Interviewer: The target is tRNA(adenine(34)) deaminase: MITKQEESHLKRCIELAAEALQAGDAPFGSVLVAGSGEVLKEDRNRINSLEATYHPELALAQWAAANMSEEERRQAVVYTSGEHCTMCSAAHAWAGLGRIVYASSSKQLLQWQQQQGITAKSPINSLSINEVAPDIEAQGPVAGLDEEVKALHLQAWKLRNS

The starting binder is a nanobody, numbered sequentially: QVQLVESGGGLVQAGGTLKLSCAASGSISSMIIMAWYRQAPGKQRELVASILSFGGTYYADSVKGRFTISKDNAENTLYLRMNSLKPEDTAVYYCKALRLSDGDLDDYWGQGTQVTVSS

Where does it sit?

Designer: Mainly on two helical stretches of the target, Lys11 to Gln22 and Glu147 to Lys158, with Gln116 nearby. Glutamates and lysines there mingle with nonpolar side chains. All structures and binding effects here are computed predictions, not measurements. Each step alters the template, the best binder so far.

Interviewer: The binder's Ile32, in CDR1, rests on target Glu147, Glu148 and Ala151. Phe54, in CDR2, covers target Lys11, Ile14, Glu15 and Glu148. Up, down or flat after p.Ile32Gln + p.Phe54His?

Designer: Far down in the prediction, with no reliable pose. Both substitutions add polarity, perhaps weakening nonpolar packing.

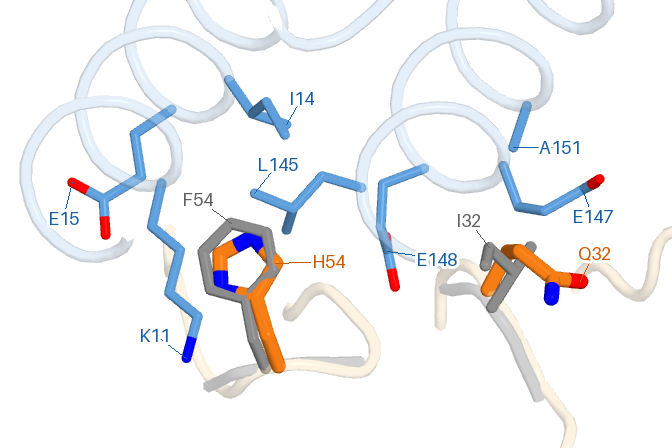
p.Ile32Gln + p.Phe54His near Ile14 and Glu148, with old side chains gray, new ones orange and target residues blue. Here and below, any dashes link polar atoms that lie close in one sampled model; the discussion ignores those that don't recur across predictions.

Interviewer: Ser53 hydrogen-bonds to target Glu148. In CDR3, Leu100 lies against target Glu147 and Lys150, Gly103 makes a backbone hydrogen bond with Gln116, and Asp104 a salt bridge with Lys158. True or false: p.Ser53Ala + p.Leu100Ile + p.Gly103Ser + p.Asp104Gln would favor binding.

Designer: False; predicted binding falls sharply, and the placement is uncertain. Losing a hydroxyl and a charge together may cost polar anchoring.

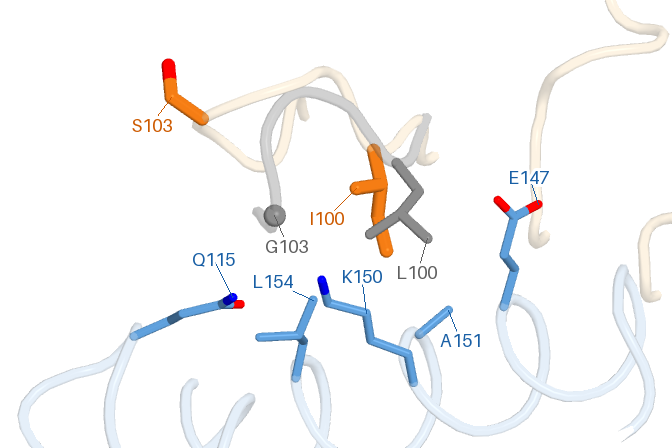
p.Leu100Ile + p.Gly103Ser overlaid on the template's pose, near target Gln115, Glu147 and Lys150.

Interviewer: Leu52 contacts target Ile14, Glu15 and Glu148, and Tyr58 contacts Glu19 and Gln22. If I introduce p.Ile32Arg + p.Leu52Arg + p.Tyr58Gln + p.Gly103Asn, does binding go down?

Designer: Yes, it is predicted to drop steeply, without a settled pose. Despite the nearby glutamates, arginine may fit poorly beside target Ile14 and Ala151.

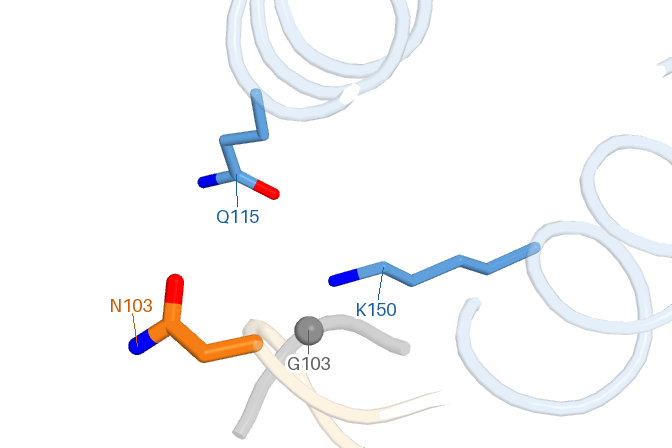
p.Gly103Asn overlaid on the template's pose, near target Gln115 and Lys150.

Interviewer: Leu98 touches target Gln155. Leu105 lies on target Ala151, Leu154 and Gln155, with a backbone hydrogen bond to Lys158. Does p.Tyr58Phe + p.Leu98Val + p.Leu100Arg + p.Leu105Phe improve complementarity?

Designer: No, modelled binding is much worse, with no dependable arrangement. Reshaping these leucines together could disrupt CDR3's fit along the helix.

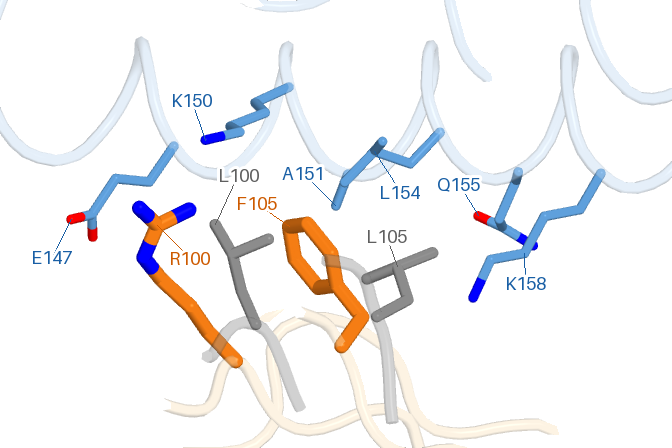
p.Leu100Arg + p.Leu105Phe overlaid on the template's pose, near target Glu147, Lys150 and Leu154.

Interviewer: Phe54 sits between target Glu15 and Glu148. Is p.Phe54Glu + p.Leu100Tyr + p.Gly103Ala + p.Leu105Phe favourable or unfavourable?

Designer: Strongly unfavourable in the prediction, and the pose is doubtful. Glu54 may repel those glutamates, while the new rings could crowd CDR3.

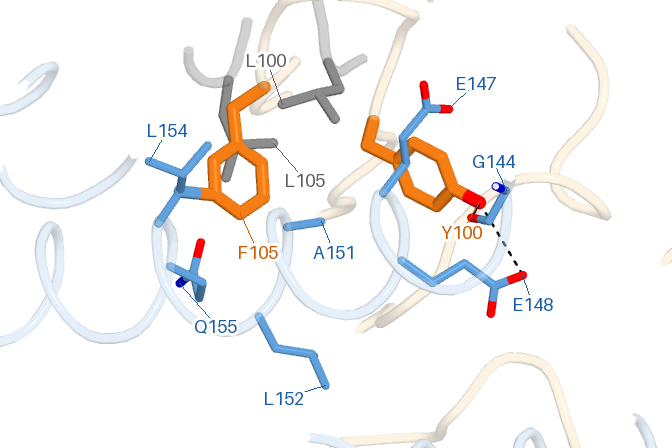
p.Leu100Tyr + p.Leu105Phe near target Glu147, Ala151 and Leu154.

Interviewer: Gly56 only grazes target Glu15, while Ser53 bonds to Glu148. Would p.Ser53Tyr + p.Gly56Ser + p.Tyr58Leu + p.Leu100Met count as affinity-maturing?

Designer: No, predicted affinity erodes badly. With no trustworthy pose, contacts cannot tell us which substitution matters.

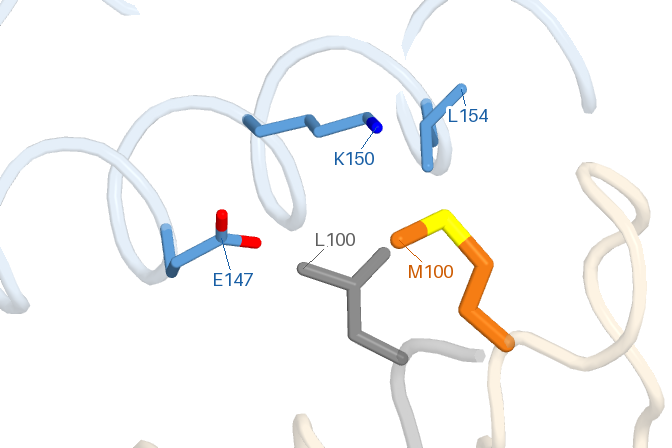
p.Leu100Met near target Glu147, Lys150 and Leu154.

Interviewer: Leu52 and Phe54 both lean on target Ile14. Up, down or flat after p.Leu52Trp + p.Phe54Tyr + p.Tyr58His + p.Gly103Trp?

Designer: Down heavily, by prediction, with no clear docking. The tryptophans may need more room than the site offers.

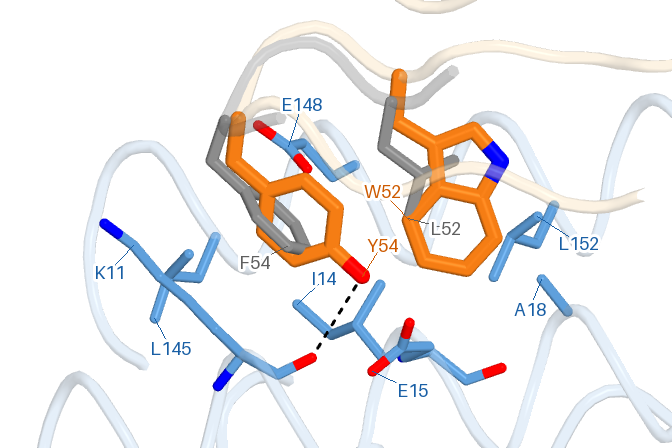
p.Leu52Trp + p.Phe54Tyr near target Ile14, Glu15 and Glu148.

Interviewer: Asp104 and Leu105 both engage target Lys158. True or false: p.Leu98His + p.Gly103Thr + p.Asp104Glu + p.Leu105Phe would favor binding.

Designer: False; expected binding is far weaker and the pose unresolved. Glutamate keeps the charge but reaches farther, so geometry may matter. Phe105 recurs in these losses, though never alone.

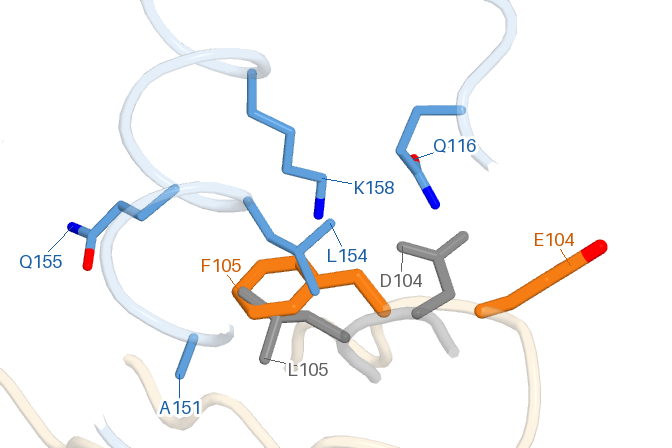
p.Asp104Glu + p.Leu105Phe near target Gln116, Leu154 and Lys158.

Interviewer: Ile33, beside Ile32, lightly brushes target Glu148, Ala151, Leu152 and Gln155. With p.Ile32Arg + p.Ile33Gly + p.Leu52Lys + p.Tyr58His, does binding go down?

Designer: Yes, it plunges in the prediction, and no convincing complex forms. Charges again replace Ile32 and Leu52, suggesting that nonpolar packing may matter there.

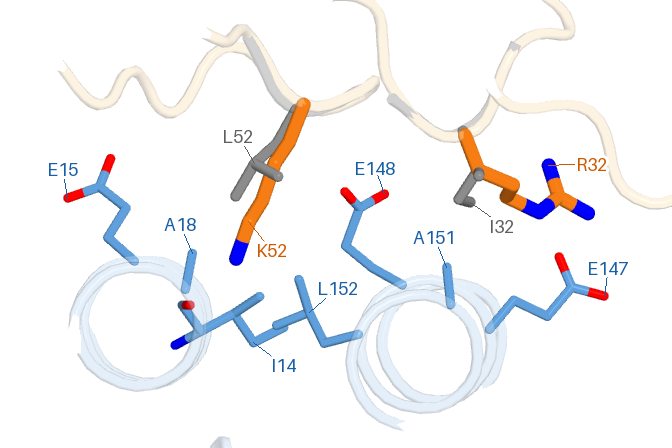
p.Ile32Arg + p.Leu52Lys overlaid on the template's pose, near target Ile14, Glu148 and Ala151.

Interviewer: Phe54 spans target Lys11, Ile14, Glu15 and Glu148, and Tyr58 meets Glu19 and Gln22. Does p.Phe54Ser + p.Tyr58Thr improve complementarity?

Designer: Yes, predicted binding improves, and this becomes the template. Ser54 still touches target Lys11 and hydrogen-bonds to Glu148 through both side chain and backbone. Thr58 rests on Ala18 and Glu19. The binder's Thr57 gains a backbone hydrogen bond with Glu15, which Leu52 no longer contacts. Smaller side chains may let CDR2 settle into these bonds, though neither substitution earns the credit alone.

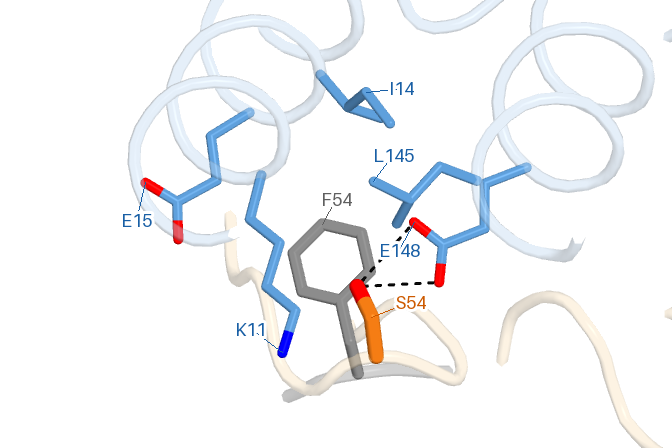
p.Phe54Ser near target Lys11, Ile14, Glu15 and Glu148.

Interviewer: Thr57 now holds that bond, Thr58 sits on target Ala18 and Glu19, and Ile33 and Gly56 make only slight contact. Is p.Ile33Leu + p.Gly56Thr + p.Thr57Ser + p.Thr58Gly favourable or unfavourable?

Designer: Very unfavourable, as modelled, with no secure placement. Gly58 has no side chain to pack and may loosen this stretch of CDR2.

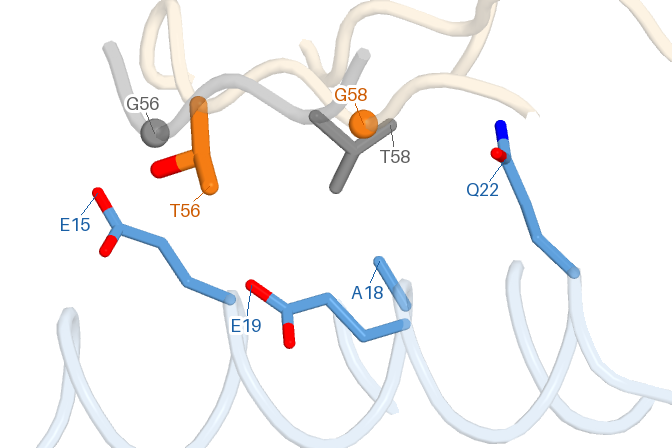
p.Gly56Thr + p.Thr58Gly near target Glu15, Ala18 and Glu19.

Interviewer: Ser54 bonds to target Glu148, and Thr58 contacts Ala18 and Glu19. Would p.Ser54Gly + p.Thr58Ala be affinity-maturing?

Designer: No, computed affinity falls a long way, and the pose is unreliable. Smallness alone seems insufficient: this removes the serine hydroxyl and trims the packing at position 58.

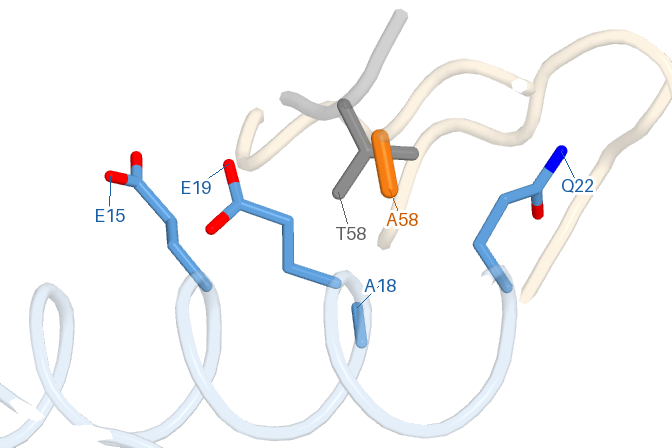
p.Thr58Ala near target Ala18, Glu19 and Gln22.

Interviewer: Leu100 and Leu105 still line the target helix from Glu147 to Lys158. Up, down or flat after p.Ser54His + p.Gly56Asn + p.Leu100Gly + p.Leu105Ser?

Designer: Steeply down in the prediction, with no credible docking. CDR3 probably loses much of its nonpolar contact, and histidine may not reproduce serine's bonding.

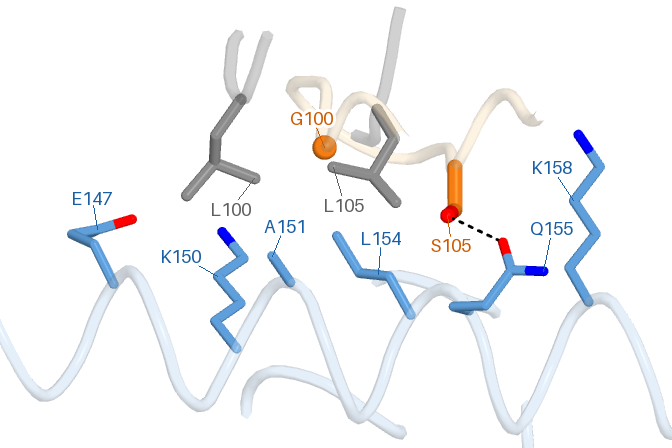
p.Leu100Gly + p.Leu105Ser near target Lys150, Ala151 and Leu154.

Interviewer: Ser53 bonds to target Glu148, Gly56 skims Glu15, Thr58 meets Ala18 and Glu19, and Gly103's backbone bonds to Gln116. True or false: p.Ser53Arg + p.Gly56Ser + p.Thr58Tyr + p.Gly103Asp would favor binding.

Designer: True, as predicted, and this is the new template. Arg53 keeps a backbone bond to target Glu148, forms a salt bridge with Glu147 and hydrogen-bonds to Gly144's backbone. Ser56 bonds to Lys11's backbone and presses on Glu15. The restored Tyr58 covers Ala18, Glu19 and Gln22, and Asp103 retains the Gln116 bond.

Elsewhere, the binder's Ser54 swaps packing on Lys11 for a backbone bond, Asp102 gains a backbone bond with target Lys150, and Leu98 eases off Gln155. Arginine plausibly suits this acidic spot, but the gain belongs to the whole set. Ser56 also appeared in an earlier loss, so context matters.

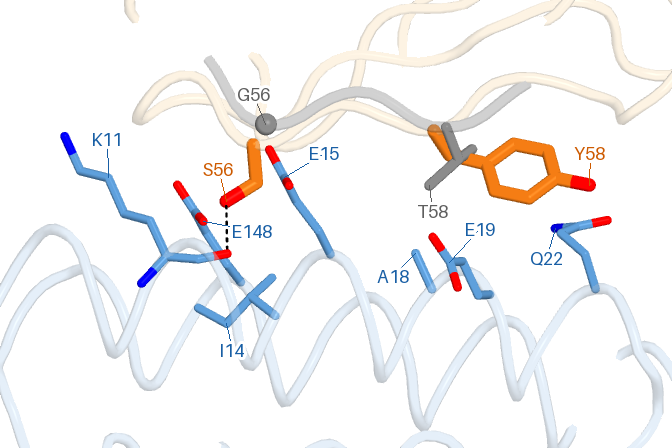
p.Gly56Ser + p.Thr58Tyr near target Lys11, Glu15, Ala18, Glu19 and Gln22.

Interviewer: Thr57's backbone bonds to target Glu15, and Leu105 covers Ala151, Leu154 and Gln155 while bonding to Lys158. With p.Thr57Asn + p.Leu105Glu, does binding go down?

Designer: Yes, the predicted drop is large. Asn57 keeps the backbone bond. Glu105 touches Leu154 and forms a salt bridge with Lys158, but leaves Ala151 and Gln155. The binder's Asp104 loses its own bridge to Lys158, and Leu100 loses contact with Lys150. The glutamate seems merely to take over an existing charge pair while sacrificing packing.

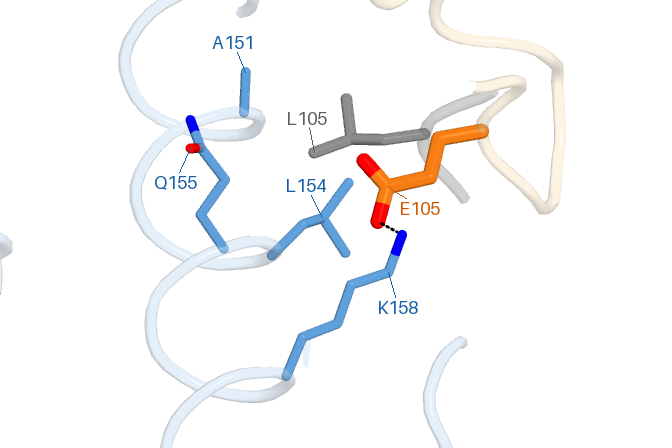
p.Leu105Glu near target Ala151, Leu154, Gln155 and Lys158.

Interviewer: Ile33 sits at the edge of target Ala151, Leu152 and Gln155, and Leu100 lies against Glu147 and Lys150. Does p.Ile33Met + p.Leu100Glu improve complementarity?

Designer: No, modelled binding worsens greatly, leaving the pose in doubt. Glu100 could repel Glu147, though methionine may also disturb the fit.

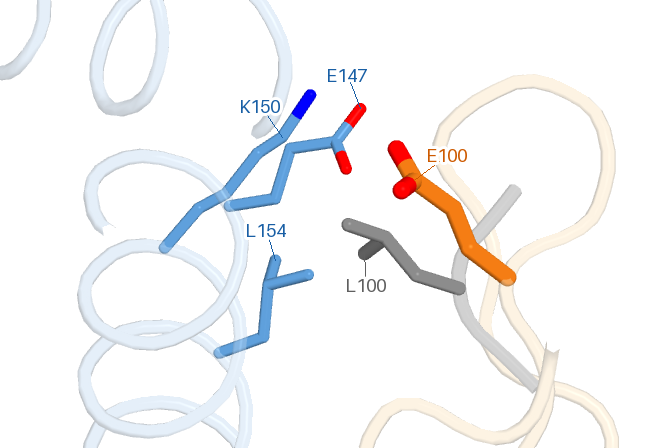
p.Leu100Glu overlaid on the template's pose, near target Glu147, Lys150 and Leu154.

Interviewer: Leu98 now hardly reaches target Gln155, and Ser101 just skirts Lys150. Is p.Leu98Glu + p.Ser101Arg favourable or unfavourable?

Designer: Neither; it looks about neutral in the prediction, so the template stays. Glu98 hydrogen-bonds to Gln155, while Arg101 remains marginal. At the rim, a new bond may only replace one to water.

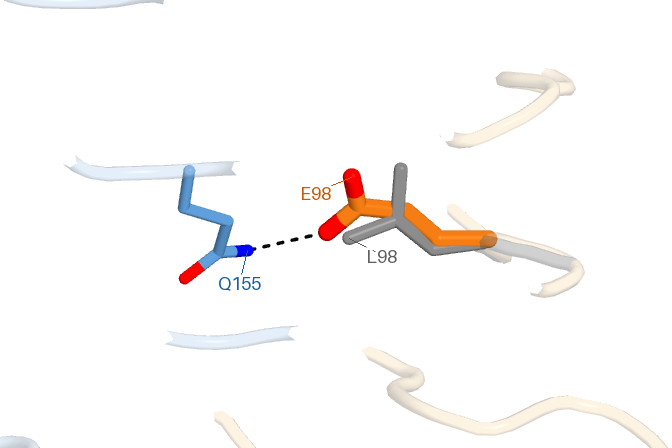
p.Leu98Glu near target Gln155.

Interviewer: Which design is best overall?

Designer: The one carrying p.Ser53Arg + p.Phe54Ser + p.Gly56Ser + p.Gly103Asp, with Tyr58 back in place. Its interface is confidently modelled, and its predicted binding is far better than the starting design's: QVQLVESGGGLVQAGGTLKLSCAASGSISSMIIMAWYRQAPGKQRELVASILRSGSTYYADSVKGRFTISKDNAENTLYLRMNSLKPEDTAVYYCKALRLSDDDLDDYWGQGTQVTVSS

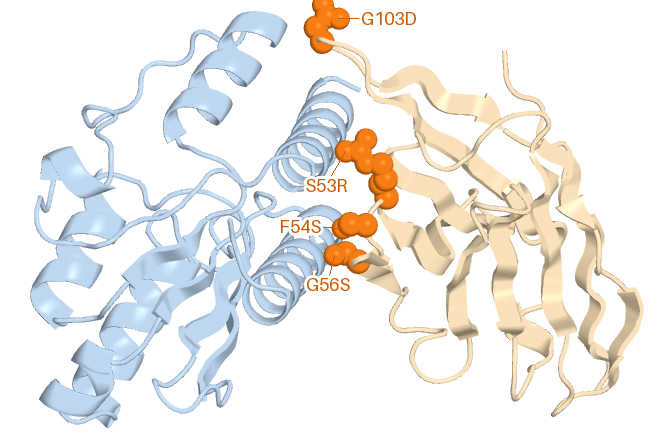
The final complex, with the target pale blue, the binder pale orange and side chains that differ from the start as orange spheres.

Interviewer: What does this target want from a binder?

Designer: The predictions favor a polar CDR2 flanked by nonpolar packing. Arg53 pairs with target Glu147, small hydroxyl side chains at 54 and 56 bond to Glu148 and Lys11, and Thr57's backbone engages Glu15. Position 58 seems to need some bulk against Ala18 and Glu19, from tyrosine or threonine, while framework Leu47 meets Gln22.

They favor keeping aliphatic side chains at binder positions 32, 52, 100 and 105, against target Ile14, Ala151, Leu152, Leu154 and neighboring charged side chains. CDR3 also supplies Asp104 for target Lys158, and backbone bonds from 102 and 103 to Lys150 and Gln116.

They disfavor combinations that put charges or large rings at those aliphatic positions, or strip side chains from 54 and 58. Since substitutions always come in groups here, each single-position preference remains an inference.